Researcher: The target is a nucleoside triphosphate pyrophosphatase from the Patescibacteria group. Its site is a strand with neighbouring helices and loops, and we start from a 66-residue minibinder.

Target sequence: MSRVVNLEVMEVILASDSPRRKQLLGWLVPEFKAVSHQVDEEAVEADNPEELAGQLAIDKAMSVLVPAEGIVIGSDLIVATKDMIVSKPKDLVQAREYLQKLSGKTHLVYCGVAVAAKDKVLMSVARSRVTMKNYDEKIIDQYIKQFEVLDKGGAYAIQFELPGYGSLVEKFDGGITTIIGLPLDYLVNLLKEFGVVVNPDWPKRCKIETGYEY

Starting binder: MSREAVRLLRRRFREAGFLAFKLDEAGYRIRFRFGEDAIAIYPIREDEVTEETIDRLIEEARRLRR

How do they meet?

Modeller: The structures and binding effects are all predictions rather than measurements, and may be mistaken. The binder's third strand pairs with the target's, Ile39 and Ile41 making backbone hydrogen bonds to target Met123 and Val121. On the binder's second helix, Glu60 and Arg63 form salt bridges with target Lys120 and Glu193. Each mutant is compared with the baseline, the best design so far.

Researcher: How does L64F affect the thermodynamic favourability of binding?

Modeller: It is predicted to go down. Binder Leu64, on the second helix, rests against target Glu193, and with phenylalanine the binder cannot be placed reliably. The larger, rigid ring may not fit there. Leucine stays.

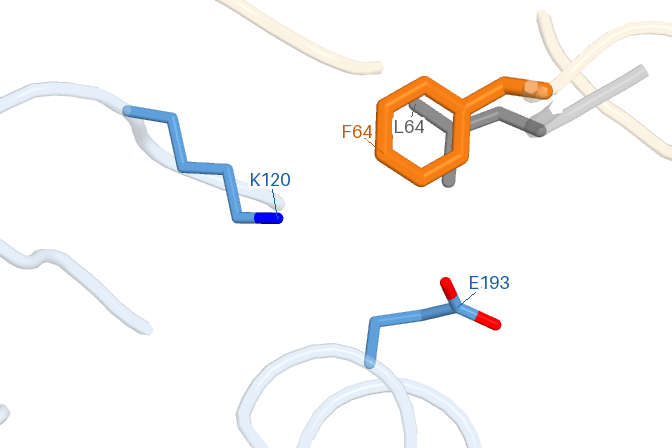
L64F beside target Lys120 and Glu193, with the old side chain gray, the new one orange and target residues blue. These views use one predicted model apiece and draw its polar contacts as dashes; the text follows the consensus of the predictions, so the two can differ.

Researcher: True or false: R31Y/I39V strengthens binding.

Modeller: False; predicted binding gets weaker. In the baseline, Arg31 on the binder's second strand hydrogen-bonds to target Gln55, and Ile39 lies against target Met123. The mutant has no dependable bound structure, and this pair alone cannot show which replacement is responsible. The baseline stands.

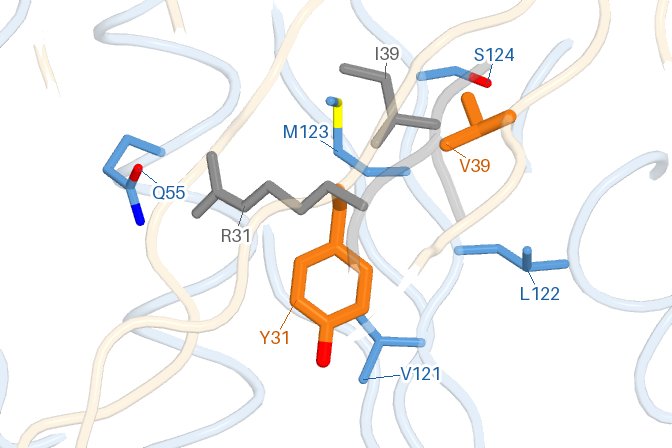
R31Y/I39V with target Gln55 and Val121 through Ser124.

Researcher: Is I39V alone likely to strengthen binding?

Modeller: Yes, the predictions say so. Valine keeps both the backbone bond and the side-chain contact with target Met123, so the contacts do not explain the gain. It does suggest that R31Y caused the previous loss, perhaps by removing arginine's bond to target Gln55. I39V is carried forward.

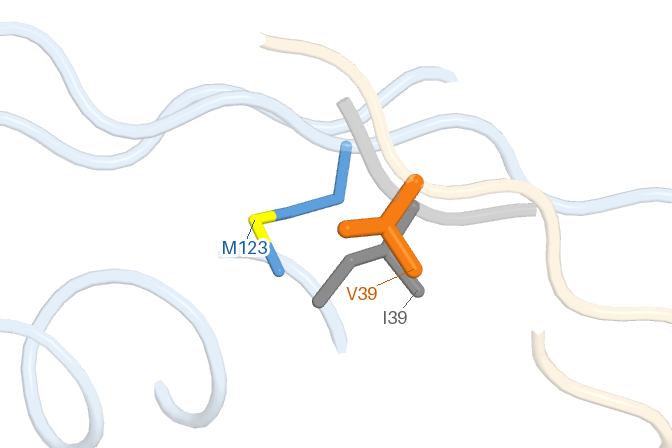
I39V beside target Met123.

Researcher: What does D37E do to the favourability of binding?

Modeller: It is computed to fall sharply. Asp37, in the loop before the binder's third strand, hydrogen-bonds through its backbone to target Ser124 and lies against target Tyr186. Glutamate leaves the binder's placement uncertain. Since the charge is unchanged, the extra methylene may disturb a closely fitted turn. Asp37 stays.

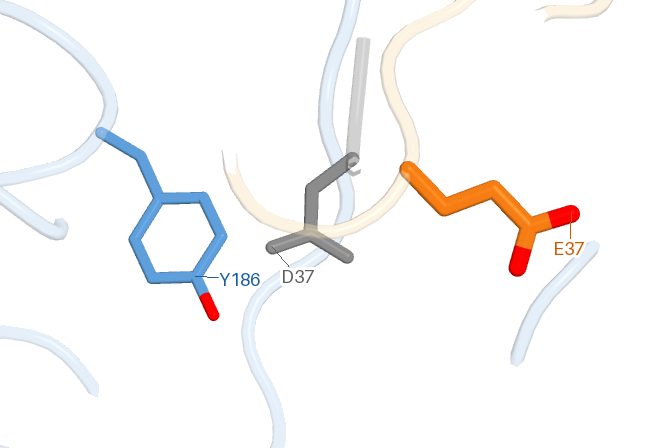
D37E beside target Tyr186.

Researcher: True or false: P43L strengthens binding.

Modeller: True, predicted binding improves. Pro43, at the far end of the binder's third strand, only grazes target Asp119 and Lys120. Leucine settles against Asp119 and forms a backbone hydrogen bond with it. Proline lacks an amide hydrogen and constrains the backbone, so replacing it plausibly extends the strand pairing. Leu43 joins the baseline.

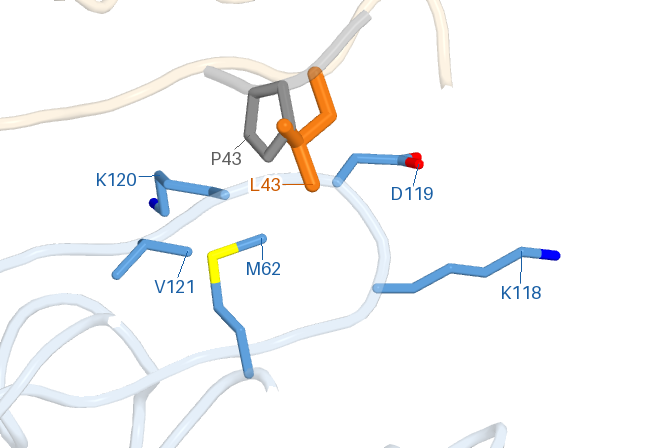
P43L with target Met62 and Lys118 through Val121.

Researcher: Is R3E/Y42F likely to strengthen binding?

Modeller: Yes, that is expected. Position 3, on the binder's first helix, has no lasting target contact either way. On the third strand, Phe42 lies against target Lys120 as tyrosine did, so that contact needs no hydroxyl. Binder Arg56 also gains a salt bridge to target Asp119. Neither replacement can be credited separately, and both are kept.

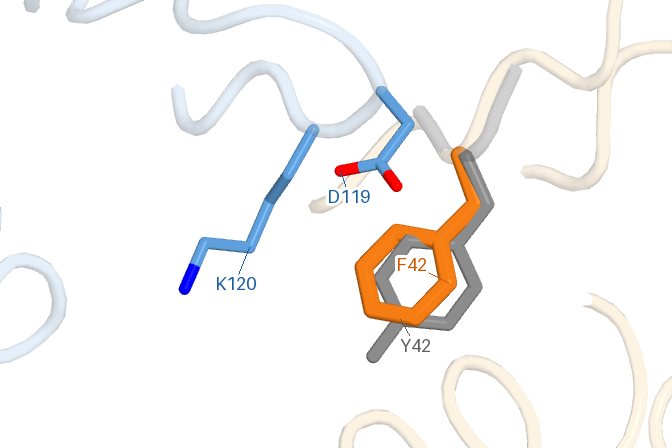
Y42F beside target Asp119 and Lys120.

Researcher: How does A38L/A40V affect the favourability of binding?

Modeller: It goes up in the prediction. Both sit on the binder's third strand. Leu38, like alanine, only skims the target, while Val40 turns a glancing contact with target Leu122 into close packing. Binder Leu43 gains contact with target Val121, though binder Phe34 leaves Leu122. Larger nonpolar side chains may cover this hydrophobic stretch better, and valine suits strands, but the gain belongs to the pair. Both are carried forward.

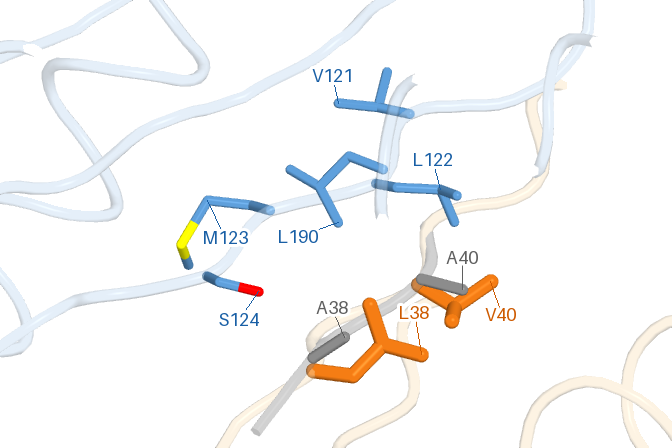
A38L/A40V with target Val121 through Ser124 and Leu190.

Researcher: True or false: Y28A/V39I strengthens binding.

Modeller: False; predicted binding is essentially unchanged. Position 28, on the binder's second strand, makes no persistent target contact before or after, and isoleucine at 39 preserves valine's interactions with target Met123. Valine's earlier advantage may depend on context or be offset by Y28A. The baseline stays.

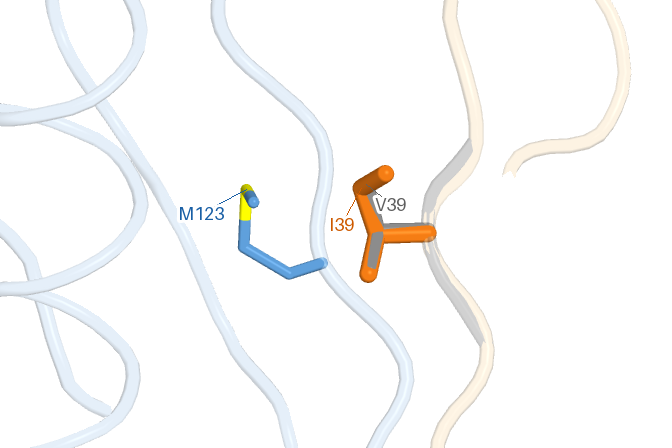
V39I beside target Met123.

Researcher: Is K22R likely to strengthen binding?

Modeller: No, it is predicted to be neutral. It exchanges one positive side chain for another on the binder's first strand, where neither engages the target consistently. Lys22 remains.

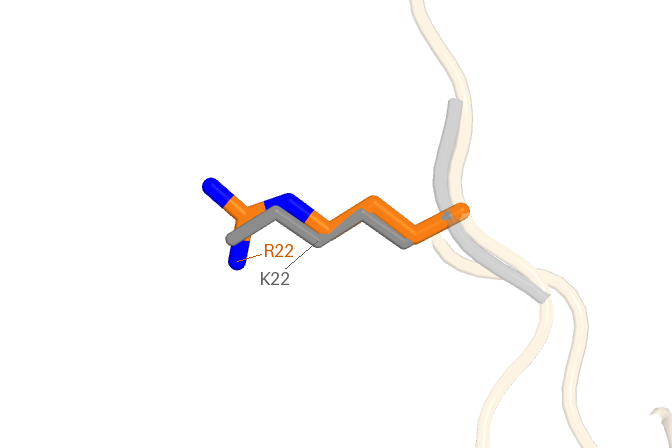
K22R, with no target residue near enough to draw.

Researcher: What happens to the favourability of binding with R29K/F42Y/L43Q?

Modeller: It drops greatly in the prediction. Position 29, on the binder's second strand, still brushes target Met62, and the ring at 42 still meets target Lys120. Gln43 retains the backbone bond and contact with target Asp119 but loses leucine's contacts with target Met62 and Val121. Binder Arg63 is no longer close to the like charge of Lys120, which evidently does not compensate. Lost hydrophobic contact could contribute, but the replacements are not separated here. None is kept.

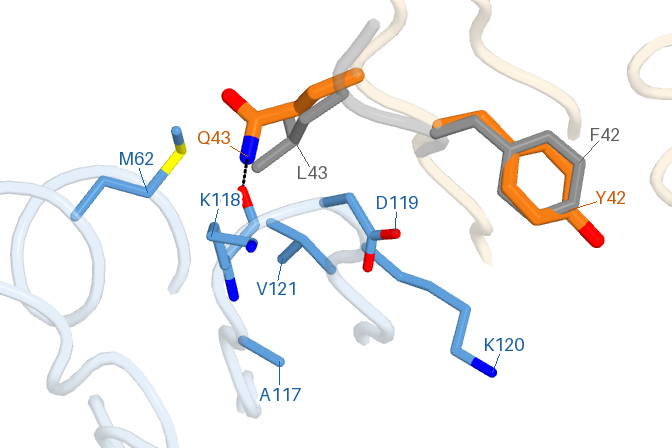
F42Y/L43Q with target Met62 and Ala117 through Val121.

Researcher: True or false: Y28A/V39I/E48P strengthens binding.

Modeller: True, modelled binding improves. Binder positions 28 and 48 have no stable target contact before or after, and 39 keeps its interactions with target Met123. However, binder Arg45 now lies against target Pro67 and Lys118 and hydrogen-bonds to the Lys118 backbone. Since Y28A/V39I was neutral on the same baseline, E48P appears to make the difference, perhaps by stiffening the loop that carries Arg45. All three enter the baseline.

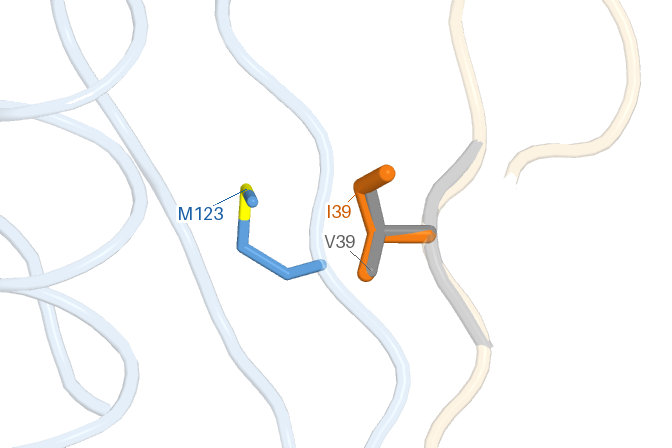
V39I, from Y28A/V39I/E48P, beside target Met123.

Researcher: Is G27K/D47G likely to strengthen binding?

Modeller: No, it is expected to be about neutral. Both positions lie in binder loops, without sustained target contact in either form. Binder Leu43 picks up a contact with target Lys120, but this brings no clear benefit. Neither replacement is adopted.

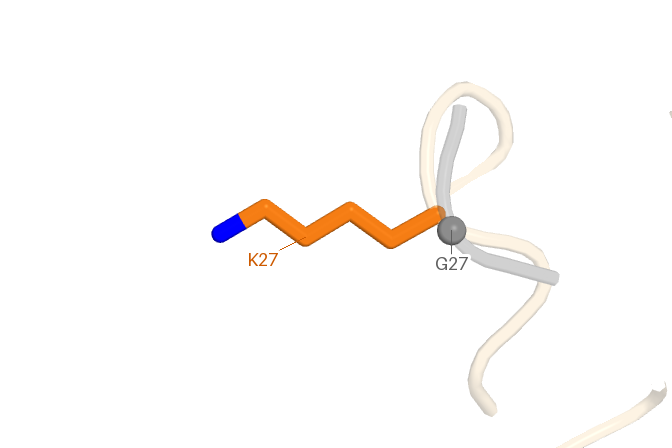
G27K, with no target residue close enough to show.

Researcher: How does F21A/D47G affect the favourability of binding?

Modeller: It is predicted to go down. Neither binder loop position holds a target contact before or after, yet binder Arg45 loses its contact with target Pro67. D47G was tolerated alongside G27K, which casts suspicion on F21A without proving it responsible. The large ring may support the binder's own fold. The baseline is retained.

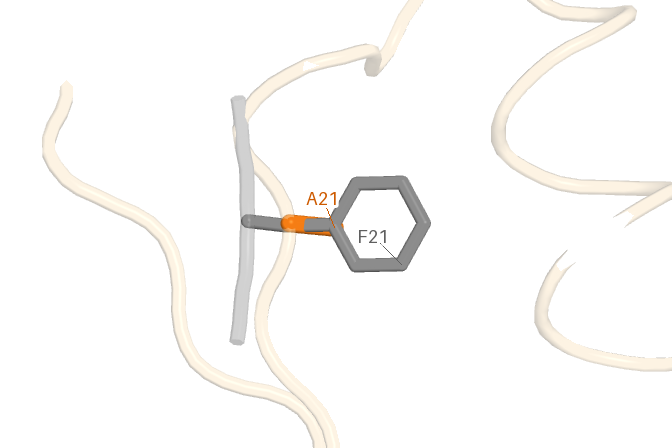
F21A, with no target residue within drawing range.

Researcher: True or false: L38I strengthens binding.

Modeller: False; predicted binding gets much weaker. Binder Leu38 lightly touches target Leu122, Met123, Ser124 and Leu190, whereas isoleucine sits firmly against Leu190 alone. The contacts do not readily explain so large a loss. Branching next to the backbone might shift the start of the third strand. Leu38 stays.

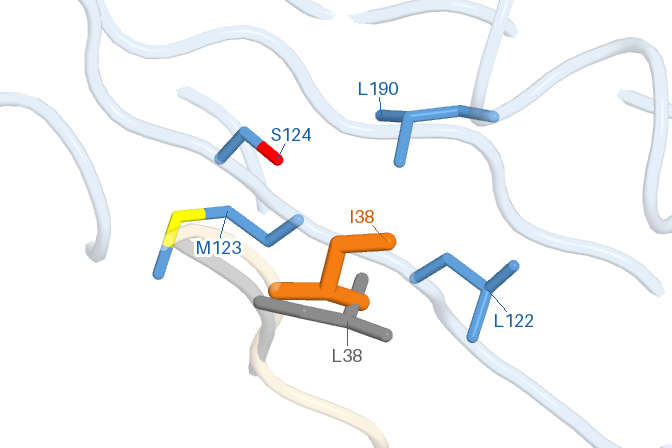
L38I with target Leu122, Met123, Ser124 and Leu190.

Researcher: Is V40M likely to strengthen binding?

Modeller: No, it is predicted to weaken it. Binder Val40 rests on target Leu122. Methionine keeps that contact and reaches target Lys120, but binder Phe42 loses its own contact with that lysine. The longer, flexible side chain seems to compete with its neighbour for the same surface. Val40 stays.

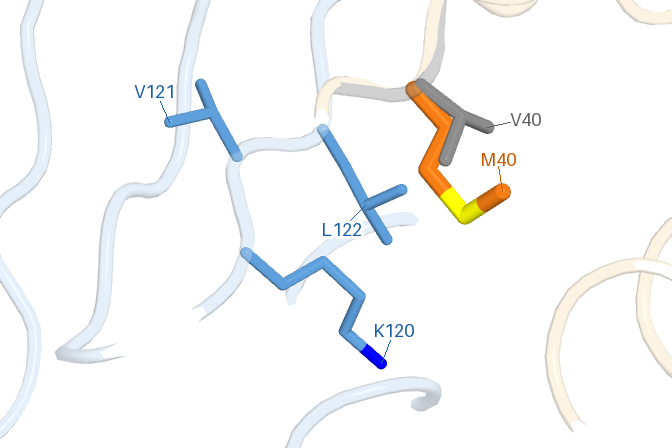
V40M with target Lys120, Val121 and Leu122.

Researcher: What does R66Q do to the favourability of binding?

Modeller: It is essentially unaffected in the prediction. This is the binder's C-terminal residue, and neither arginine nor glutamine keeps hold of the target, so its charge seems to matter little. Arg66 remains.

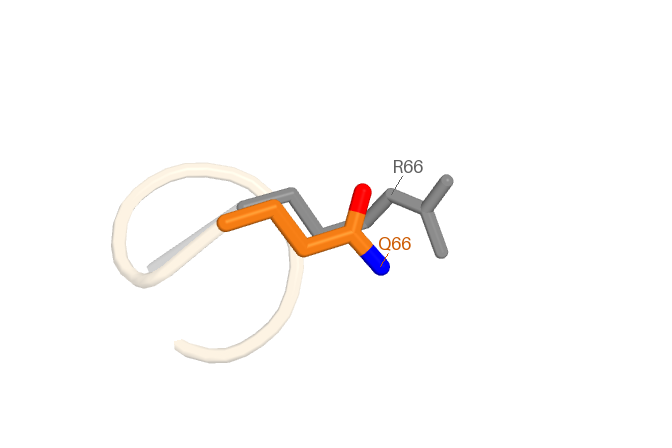
R66Q, with no target residue near enough to show.

Researcher: True or false: L43Q alone strengthens binding.

Modeller: False; predicted binding is about the same. Binder Gln43 keeps the backbone bond and contact with target Asp119 while giving up target Met62 and Val121. Binder Arg29 now leans on Met62, and binder Arg45 trades its contact with target Pro67 for a salt bridge to Asp119, which may compensate. So the large loss with R29K/F42Y/L43Q cannot simply be assigned to glutamine, although the baseline has changed since then. Leu43 stays.

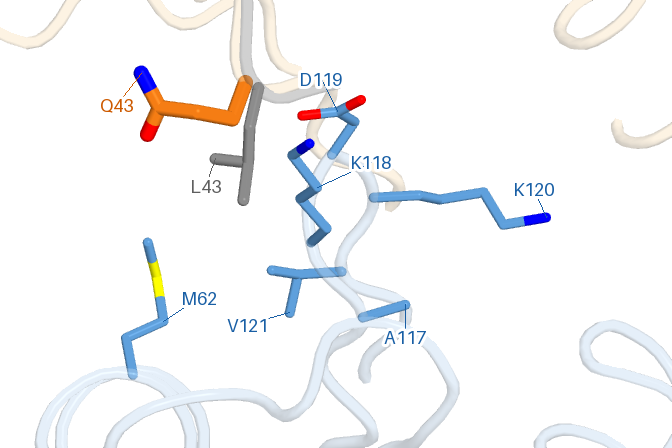
L43Q with target Met62 and Ala117 through Val121.

Researcher: Which design comes out best overall?

Modeller: The one carrying R3E/Y28A/A38L/A40V/Y42F/P43L/E48P, with position 39 back at isoleucine. It is predicted to bind far better than the start, and its interface is modelled with confidence.

Final binder: MSEEAVRLLRRRFREAGFLAFKLDEAGARIRFRFGEDLIVIFLIREDPVTEETIDRLIEEARRLRR

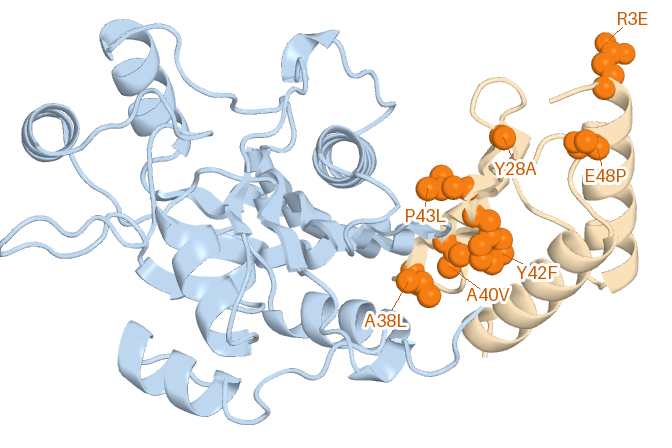
The final complex, with the target pale blue, the binder pale orange and side chains that differ from the start as orange spheres.

Researcher: What does this target want from a binder?

Modeller: The predictions favour a strand whose backbone pairs at binder positions 39, 41 and 43 with target Met123, Val121 and Asp119. Its side chains are mostly nonpolar: leucine at 38, isoleucine or valine at 39, compact valine at 40 against target Leu122, isoleucine at 41 against target Ile58, and an aromatic ring at 42 against target Lys120. At 43, a backbone free to hydrogen-bond seems to matter most, with glutamine matching leucine in the final setting.

Around the strand, they favour binder Arg31 bonding to target Gln55, a short Asp37 by target Ser124 and Tyr186, and Arg45 reaching target Pro67 and Lys118, apparently helped by binder Pro48. The binder's second helix supplies Glu60 opposite target Lys120, with Arg63 and Leu64 at target Glu193.

They disfavour proline at binder position 43, the larger side chains of D37E, V40M and L64F, and the altered branching of L38I. R31Y and F21A are suspect too, though each appears only in combination. Even conservative replacements can be costly in predicted binding at this interface, while K22R and R66Q, outside it, change little.